Researcher: The chemical problem here is a mixed surface. A polar loop rich in asparagine also carries a proline and a leucine, and beside it a strand edge offers an arginine, a glycine and another leucine. A binder has to satisfy the polar groups while still finding enough greasy contact. The target is MgC1q17, a putative C1q domain protein from the mussel Mytilus, and the binder is a small helical protein.

Target sequence: MLKFWLIHLLTLTNFCVADQIFNFGCDSNSYTEKPAFLAFVKQHLSIPNEQIIKFDDVETNIGNHYNPLSGVFTTPKEGLYVMGCMIMAHADNDVHYKWMKNDTLILNGYVAKTGNPNSQTQSFVISLKRGDLISITKTGGGNIYGGRYSYMSGYLLN
Starting binder sequence: SDLDFDLDLDPDSPAGRAYRSPEFRQHLPHIAEALLPGEGESEEDHVARVRKILKAHLPGFDFDLEVARAFSAAIRRAA

Here is the predicted structure of the unmutated complex.
């Protein structure tokens, strides 16, 4: 009996504490040590302006803090984060987009129309607090190139 | 089975119905850690933060202030 309680007490993590509260099924130790993600646009994407771009083809998602269903990264802890993207437009359109922290603009992006698929890569370092919401919103232009060209990424630096 | 939900939310309330929906459950692993109360965080601040997170991830649901208060209270009771 005592050994059983001790084993239960010693195996709890923040993720497993959340699982005990919300009961979503903790079947692996998804460690929250250092959040990191990389996600791609799977299919060529046509969405209205002012909608979040959903990078729905996930390659890396340590801690599961990037939500491919919403397109939102929710920080589990404060710190310095390295964020990055590459957005590729189809040959016949441009794309305008913006990075958002909660309701605040971080920076704008623009992929010019060139008659060939064209792209823009952005990378930046940003200080974030716990529970900050990071996303990329399309603000103008046309289709976004899928097939694992366009991506979003982020990781906790320290 | 996983039909038992840990949060003490009235199943006939808007919060309880949202929490038990398949759509809500799919999002939960991505936000659950961020929904936990912070050390020293006031009830009012936790309500606001819970509402912010839920609205951003689940725009198809109506997370008004009363619904957010219900989630916050249930989370804080369980934590």
């Amino acid at each position: 009996m005592l050994k059983f309680w001790l084993i239960h007490l010693l195996t709890l993590t923040n993720f497993c504490v959340a699982d005990q509260i919300f009961n979503f099924g903790c079947d692996s130790n998804s460690y929250t040590e250092k959040p990191a993600f990389l996600a791609f646009v799977k299919q060529h994407l046509s969405i209205p302006n002012e909608q979040i771009i959903k990078f729905d083809d996930v390659e890396t998602n340590i801690g599961n803090h990037y939500n491919p269903l919403s397109g939102v990264f929710t920080t589990p802890k404060e710190g310095l984060y390295v964020m990055g993207c590459m957005i590729m437009a189809h040959a016949d359109n441009d794309v305008h987009y913006k990075w958002m922290k909660n309701d605040t603009l971080i920076l704008n992006g623009y992929v010019a129309k060139t008659g060939n698929p064209n792209s823009q890569t952005q990378s930046f370092v940003i200080s974030l607090k716990r529970g900050d919401l990071i996303s990329i919103t399309k603000t103008g232009g046309g289709n976004i190139y899928g097939g694992r060209y366009s991506y979003m990424s982020g990781y906790l630096l320290n | 089975s996983d039909l038992d939900f840990d949060l003490d939310l009235d199943p006939d309330s808007p919060a309880g119905r949202a929490y038990r929906s398949p759509e809500f459950r799919q999002h939960l692993p991505h936000i659950a850690e961020a929904l936990l109360p912070g050390e020293g965080e006031s009830e009012e601040d936790h309500v606001a933060r819970v509402r912010k997170i839920l609205k951003a991830h689940l725009p198809g649901f109506d997370f008004d202030l009363e619904v957010a208060r219900a989630f916050s209270a249930a989370i804080r009771r369980a934590a």

What is the footing for judging mutants?

Modeller: Structures and binding outcomes alike are computed, the outcomes being derived from the modelled interfaces; nothing is measured. In the starting model, the binder's helix 2 lies along target loop residues Asn64 to Leu69, with His27 and His30 facing them. Helix 3 brings Lys52, Ala56 and His57 to Asn102, Leu133 and the Asn67 to Thr74 stretch. Several binder residues also touch target Phe22.

Researcher: Start with helix 2, where Ala32 and Leu35 both face target Phe22. What does p.Ala32Phe/p.Leu35Thr do?

Modeller: Predicted binding is much weaker, so the working design stays as it is. Ala32 packs against target Phe22 and Phe24, and Leu35 against Phe22. In the mutant the model no longer settles on a placement, so no new contacts can be read. Phe may be too bulky at 32, or Thr too polar at 35; the pair can't be separated.

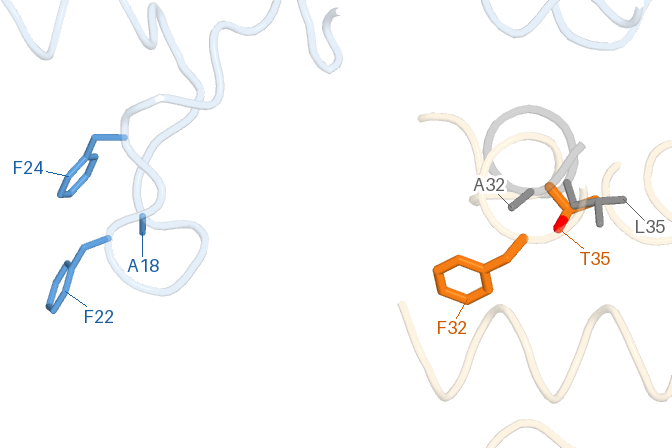
Binder mutations p.Ala32Phe/p.Leu35Thr near target Ala18, Phe22 and Phe24, with old side chains gray, new ones orange and target residues blue. Here and below, any dashes link polar atoms that lie close in one sampled model; the text counts only contacts that most of the models share.

Researcher: Now p.Leu28Ile/p.Ile53Glu: a subtle reshaping on helix 2 and a new negative charge on helix 3.

Modeller: This mutant has weaker predicted binding and is set aside. Leu28 packs on target Phe22, a contact Ile28 does not hold steadily. Ile53 only grazes Gly131 and Leu133, whereas Glu53 lies against Leu133. Lys52 also loses its side-chain hydrogen bond to the Gly131 backbone. A charged group against a greasy leucine is a plausible cost, but either mutation could be responsible.

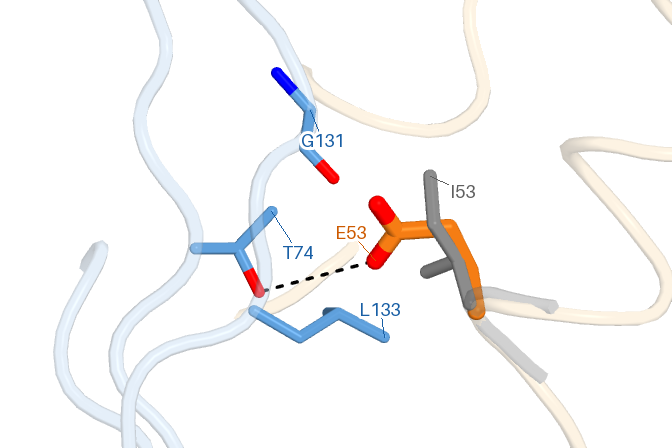
The p.Ile53Glu mutation beside target Thr74, Gly131 and Leu133.

Researcher: Lys52 on helix 3 reaches Asn102, Gly131 and Leu133. Does p.Lys52Arg, which keeps the positive charge, matter?

Modeller: Predicted binding is about unchanged, and Lys52 remains. Arg52 still hydrogen-bonds to Asn102 and packs on Asn102 and Leu133, but the lysine's bond to the Gly131 backbone is gone. The two long, positively charged side chains probably do similar work here.

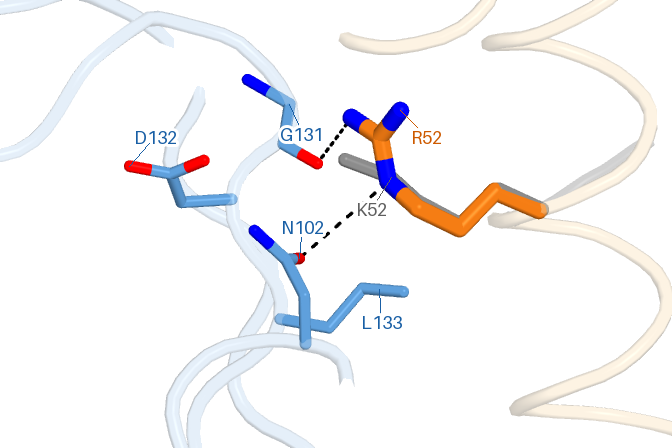
The p.Lys52Arg mutation near target Asn102, Gly131, Asp132 and Leu133.

Researcher: What about p.Asp6Asn/p.Glu33Gly, which removes two negative charges, one in the N-terminal loop and one on helix 2?

Modeller: No real change is predicted, so neither mutation is kept. Asp6 makes only slight contact with Ile21, Phe22 and Asn23, and Asn6 makes none that lasts. Glu33 packs on Asn14, His65 and Pro76; Gly33 gives that up yet keeps its backbone hydrogen bond to target Arg130. That bond needs no side chain, which may be why the loss is tolerated.

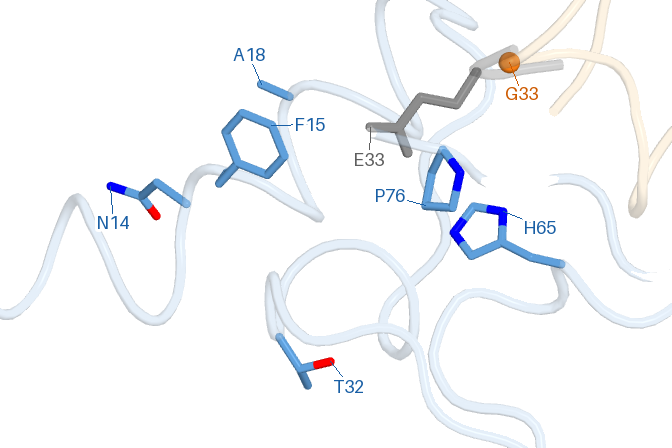
The p.Glu33Gly mutation near target residues including Asn14, His65 and Pro76.

Researcher: Next is p.Pro37Glu/p.Ile53His, in the loop after helix 2 and on helix 3.

Modeller: Predicted binding is much weaker, and the working design is retained. Pro37 lightly touches Arg130, and Ile53 lightly touches Gly131 and Leu133. With both replaced, the model finds no placement it trusts. The original contacts are too slight to explain so large a drop, and the two mutations can't be told apart.

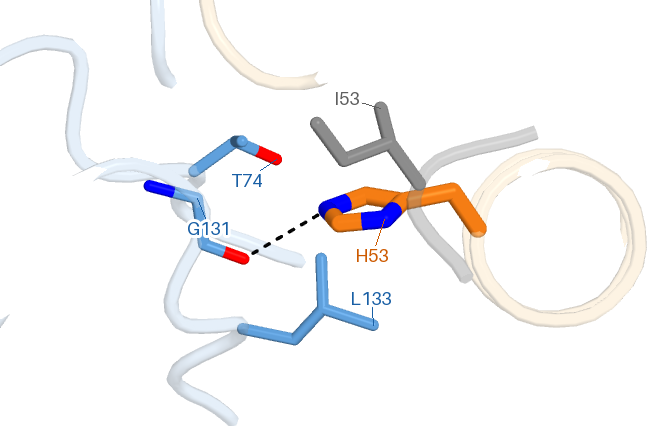
The p.Ile53His mutation near target Thr74, Gly131 and Leu133.

Researcher: His57 looks central, bonding to Asn67, Ser70 and Thr74. How does p.Ala56Lys/p.His57Glu fare on helix 3?

Modeller: It is predicted to bind more weakly, so it goes no further. Lys56 keeps the Ala56 contact with Leu133, and adds packing on Ile52 and a hydrogen bond to the Asn102 backbone. Glu57 keeps all three of histidine's hydrogen bonds and the packing on Val72, but loses the packing on Asn67 and Ser70. Losing the aromatic ring may matter, though the lysine could share the blame.

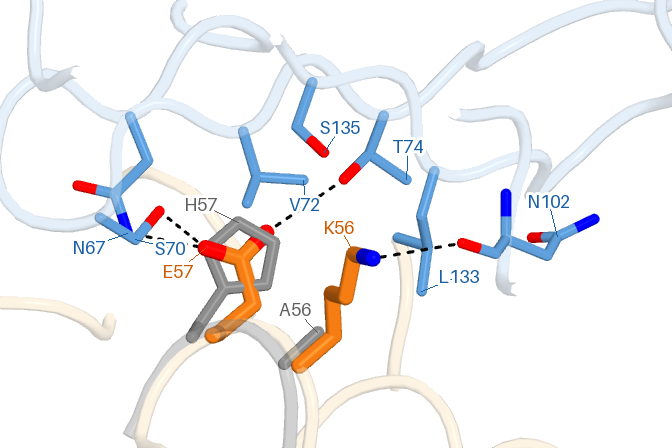
Mutations p.Ala56Lys/p.His57Glu near target Asn67, Ser70, Val72, Asn102 and Leu133.

Researcher: Then take position 56 alone, with the smaller p.Ala56Thr.

Modeller: Predicted binding barely moves, and Ala56 stays. Thr56 still packs on Leu133 and adds Val72, while Lys52 loses its bond to the Gly131 backbone. A modest increase in size seems tolerable here, without a clear benefit.

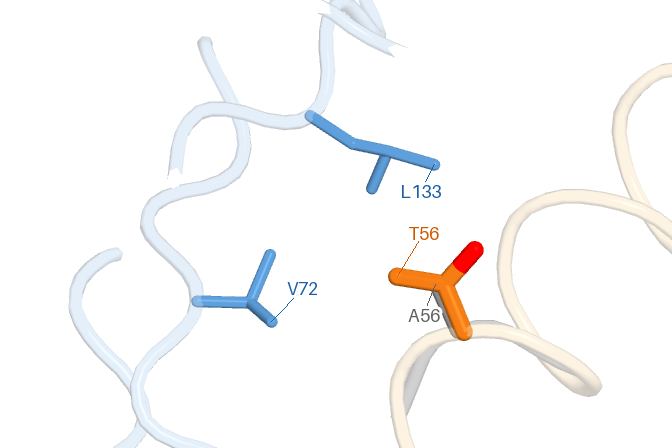
The p.Ala56Thr mutation beside target Val72 and Leu133.

Researcher: His30 on helix 2 packs on Asn64, Asn67 and Pro68, and its side chain bonds to the backbone of Asn64 and Tyr66. What does p.His30Tyr change?

Modeller: Predicted binding is stronger, so Tyr30 is carried forward in the working design. Tyr30 holds the same packing but gives up both backbone hydrogen bonds. Elsewhere, Asp4 gains a hydrogen bond to Asn23 and Glu33 loses its packing on His65. The larger aromatic ring probably suits the loop's proline better, enough to outweigh the lost bonds.

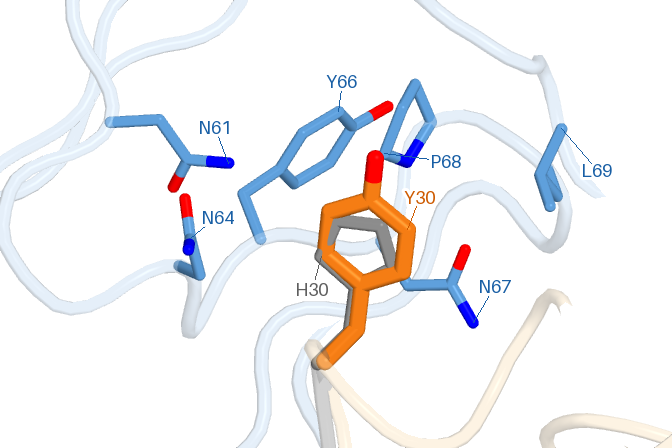
The p.His30Tyr mutation over target Asn64, Tyr66, Asn67, Pro68 and Leu69.

Researcher: With Tyr30 in place, consider p.Phe5Gln/p.Arg49Glu. Phe5 is in the N-terminal loop, against Gln20 and Ile21; Arg49 is on helix 3, close to target Arg130.

Modeller: This mutant's predicted binding is stronger again, and both mutations join the working design. Gln5 keeps no steady contact, and Asp4 loses its bond to Asn23. Glu49 lightly touches Arg130 and Gly131, where Arg49 had set two positive charges near each other. Relief of that repulsion is a likely reason, but the pair was never split, so the credit stays shared.

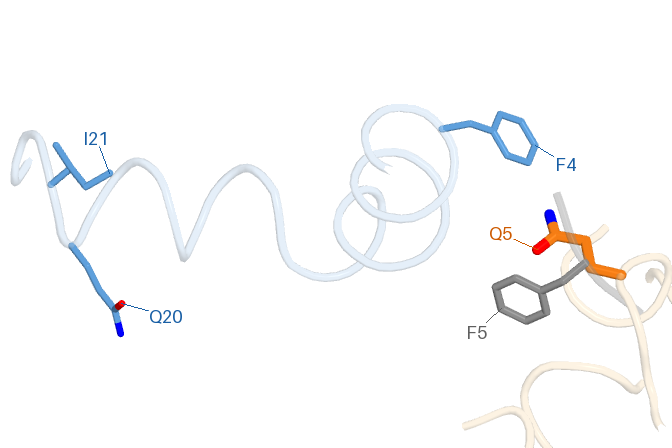
The p.Phe5Gln mutation near target Phe4, Gln20 and Ile21.

Researcher: In this design Tyr30 packs on Leu69 as well as Asn64, Asn67 and Pro68. What if a positive charge replaces it, in p.Tyr30Arg/p.Lys52Arg?

Modeller: Predicted binding is much weaker, and the mutant is dropped. Arg30 still packs on Asn64, Asn67 and Pro68 but loses Leu69. Arg52 keeps lysine's bond to the Gly131 backbone and its packing on Leu133, and adds a bond to Asn102. A charged chain may be a poor stand-in for the aromatic ring, but position 52 needs its own test.

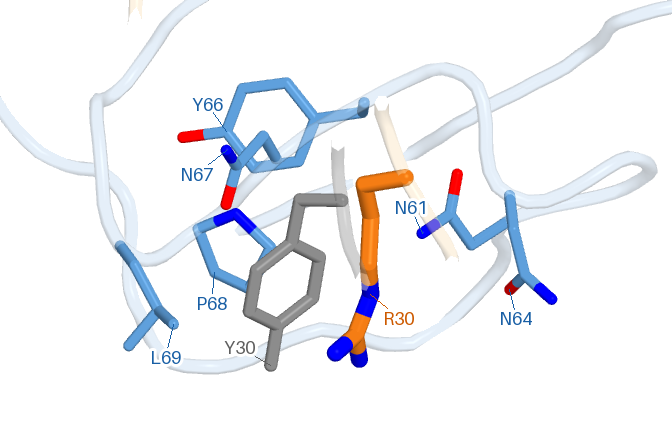
The p.Tyr30Arg mutation near target Asn64, Asn67, Pro68 and Leu69.

Researcher: So here is p.Lys52Arg by itself, in the current design.

Modeller: Predicted binding is about level, and Lys52 stays. Arg52 makes the same contacts as in the double mutant, including the extra bond to Asn102. That points to position 30 as the main source of the double mutant's loss.

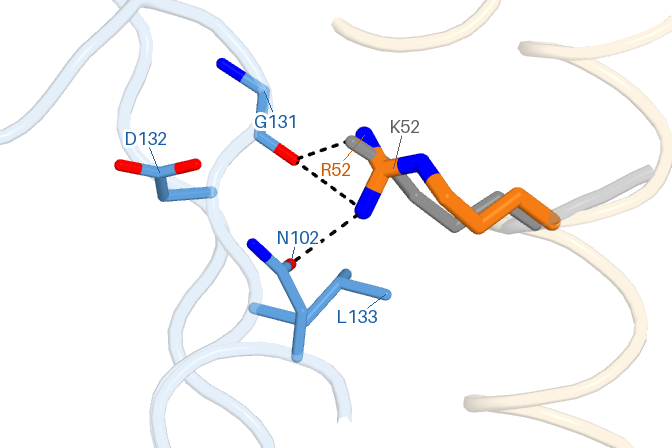
The p.Lys52Arg mutation in the updated design, near target Asn102, Gly131, Asp132 and Leu133.

Researcher: Ile53 now has no steady target contact. Could p.Ile53Phe fill the space near Leu133?

Modeller: Predicted binding is weaker, so Ile53 remains. Phe53 does pack on Gly131 and Leu133, yet the backbone hydrogen bonds from Glu33 and Leu36 to Arg130 both disappear. The bulky ring perhaps gains its contact at the expense of the fit elsewhere.

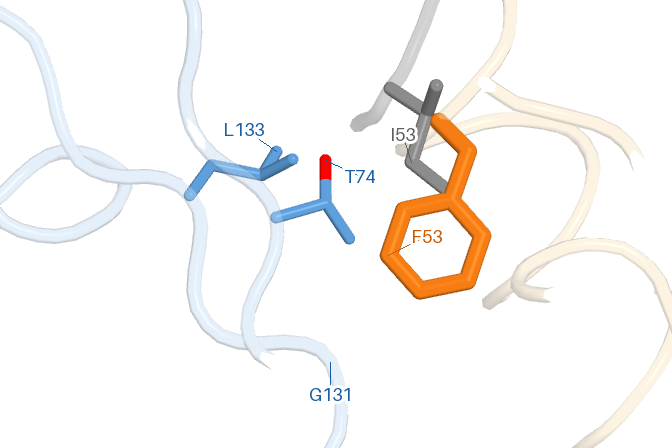
The p.Ile53Phe mutation near target Thr74, Gly131 and Leu133.

Researcher: And p.Asp2Asn, which removes a charge near the binder's N-terminus?

Modeller: It makes almost no difference to predicted binding and is not adopted. Asp2 has no steady contact, and Asn2 only brushes Asn23. A residue this loosely engaged probably has little influence.

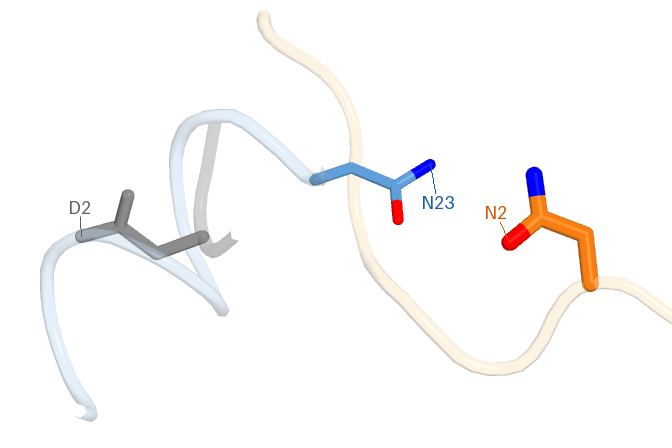
The p.Asp2Asn mutation near target Asn23, with the old binder laid onto the new pose.

Researcher: Back to position 30 with a small polar side chain: p.Tyr30Asn/p.Lys52Arg.

Modeller: Predicted binding is weaker, and Tyr30 stays. Asn30 bonds to the backbone of Asn64 and Tyr66, as His30 did, and packs on Tyr66 and Asn67. It loses tyrosine's contact with Asn64, Pro68 and Leu69. Since p.Lys52Arg alone is neutral, the loss likely comes from position 30, where those hydrogen bonds don't seem to replace a broad aromatic surface.

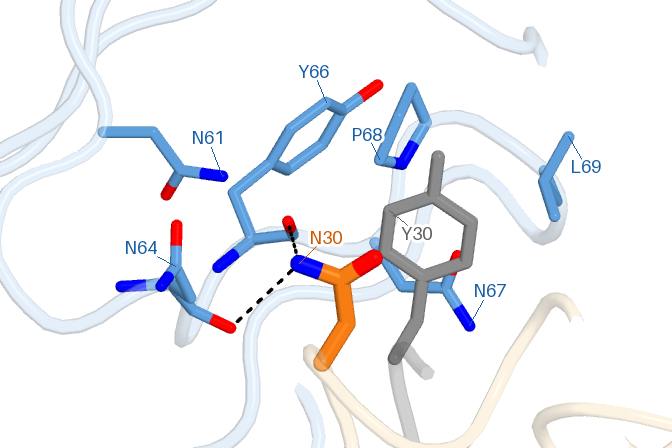
The p.Tyr30Asn mutation near target Asn64, Tyr66, Asn67, Pro68 and Leu69.

Researcher: Ala34 on helix 2 lightly touches Thr74 and Arg130. Does p.Ala34Asp add something useful?

Modeller: Predicted binding holds steady, so Ala34 is kept. Asp34 gains a hydrogen bond to His65 and packs on Thr74, and Glu33 now packs on His65. Against that, Glu33 loses its backbone bond to Arg130. The gains and the loss may roughly cancel.

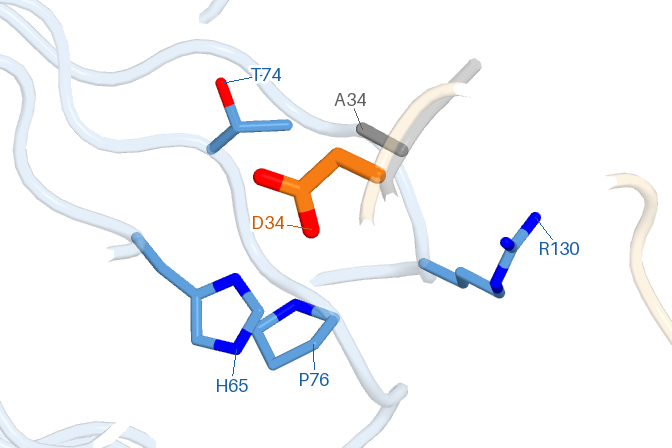
The p.Ala34Asp mutation near target His65, Thr74, Pro76 and Arg130.

Researcher: His27 bonds to Asn67 and packs on Leu69. What follows from making both key histidines acidic, p.His27Asp/p.His57Glu?

Modeller: Predicted binding is much weaker, the pose shifts, and the mutant is rejected. Asp27 keeps the bond to Asn67 but loses Leu69. Glu57 keeps its bonds to Asn67 and Ser70, but loses the one to Thr74 and all its packing. The acids can still bond, but probably can't replace the rings' contact surface. The separate contributions remain unknown.

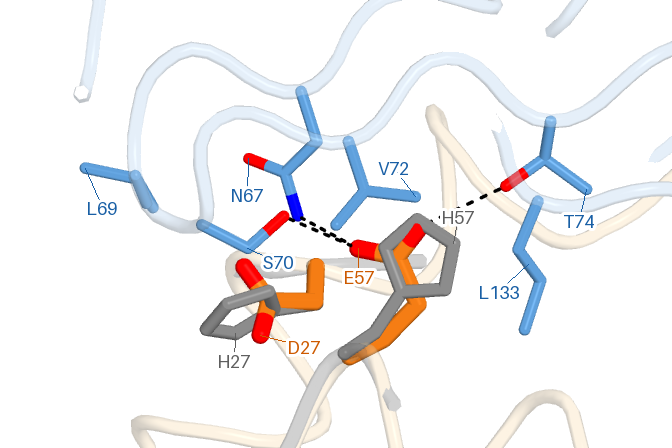
Mutations p.His27Asp/p.His57Glu near target Asn67, Leu69, Ser70, Val72 and Thr74, with the old binder laid onto the new pose.

Researcher: Ile31, also on helix 2, just reaches Asn67. What about p.Ile31Lys?

Modeller: Predicted binding is weaker, and Ile31 stays. Lys31 has no steady target contact and the pose shifts, although Glu33 gains packing on Pro76. Ile31's slight contact doesn't explain the loss; a charge may simply be unwelcome in its surroundings.

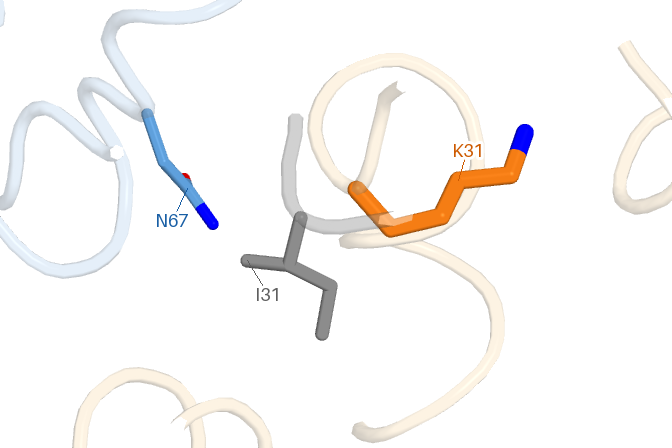
The p.Ile31Lys mutation near target Asn67.

Researcher: Which design stands at the end?

Modeller: The best is the starting binder with p.His30Tyr, p.Phe5Gln and p.Arg49Glu, predicted to bind more strongly than the start.

Best design sequence: SDLDQDLDLDPDSPAGRAYRSPEFRQHLPYIAEALLPGEGESEEDHVAEVRKILKAHLPGFDFDLEVARAFSAAIRRAA

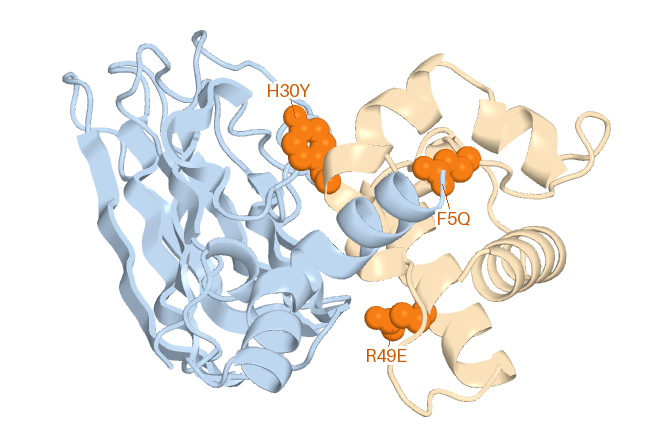
The whole complex, target pale blue and binder pale orange, with the side chains that differ from the start as orange spheres.

Researcher: What, then, does this target want from a binder?

Modeller: The predictions favor an aromatic residue at binder position 30, lying over Asn64, Asn67, Pro68 and Leu69. Tyr does better than His, while Arg and Asn do worse in mutants whose other mutation is neutral alone. They also favor keeping His27 and His57, which combine hydrogen bonds with packing around Asn67; acids there keep some bonds but lose contact, though they were only tried alongside other mutations.

At position 52, a long positive side chain serves, Lys or Arg alike. Position 56 accepts Ala or Thr against Leu133. Ile53 is best left alone: Phe weakens predicted binding, and Glu and His appear only in weaker double mutants. The backbones of Glu33 and Leu36 hold Arg130, but losing the Glu33 bond isn't always costly.

Avoid a lysine at position 31, and be wary of disturbing Leu28, Ala32 or Leu35 near Phe22, where the evidence comes from paired mutations. Near Arg130, a negative residue at 49 looks more sensible than a positive one, with the doubt that p.Phe5Gln came along with it. The broader lesson is that a new contact or hydrogen bond helps only if the rest of the interface keeps its fit.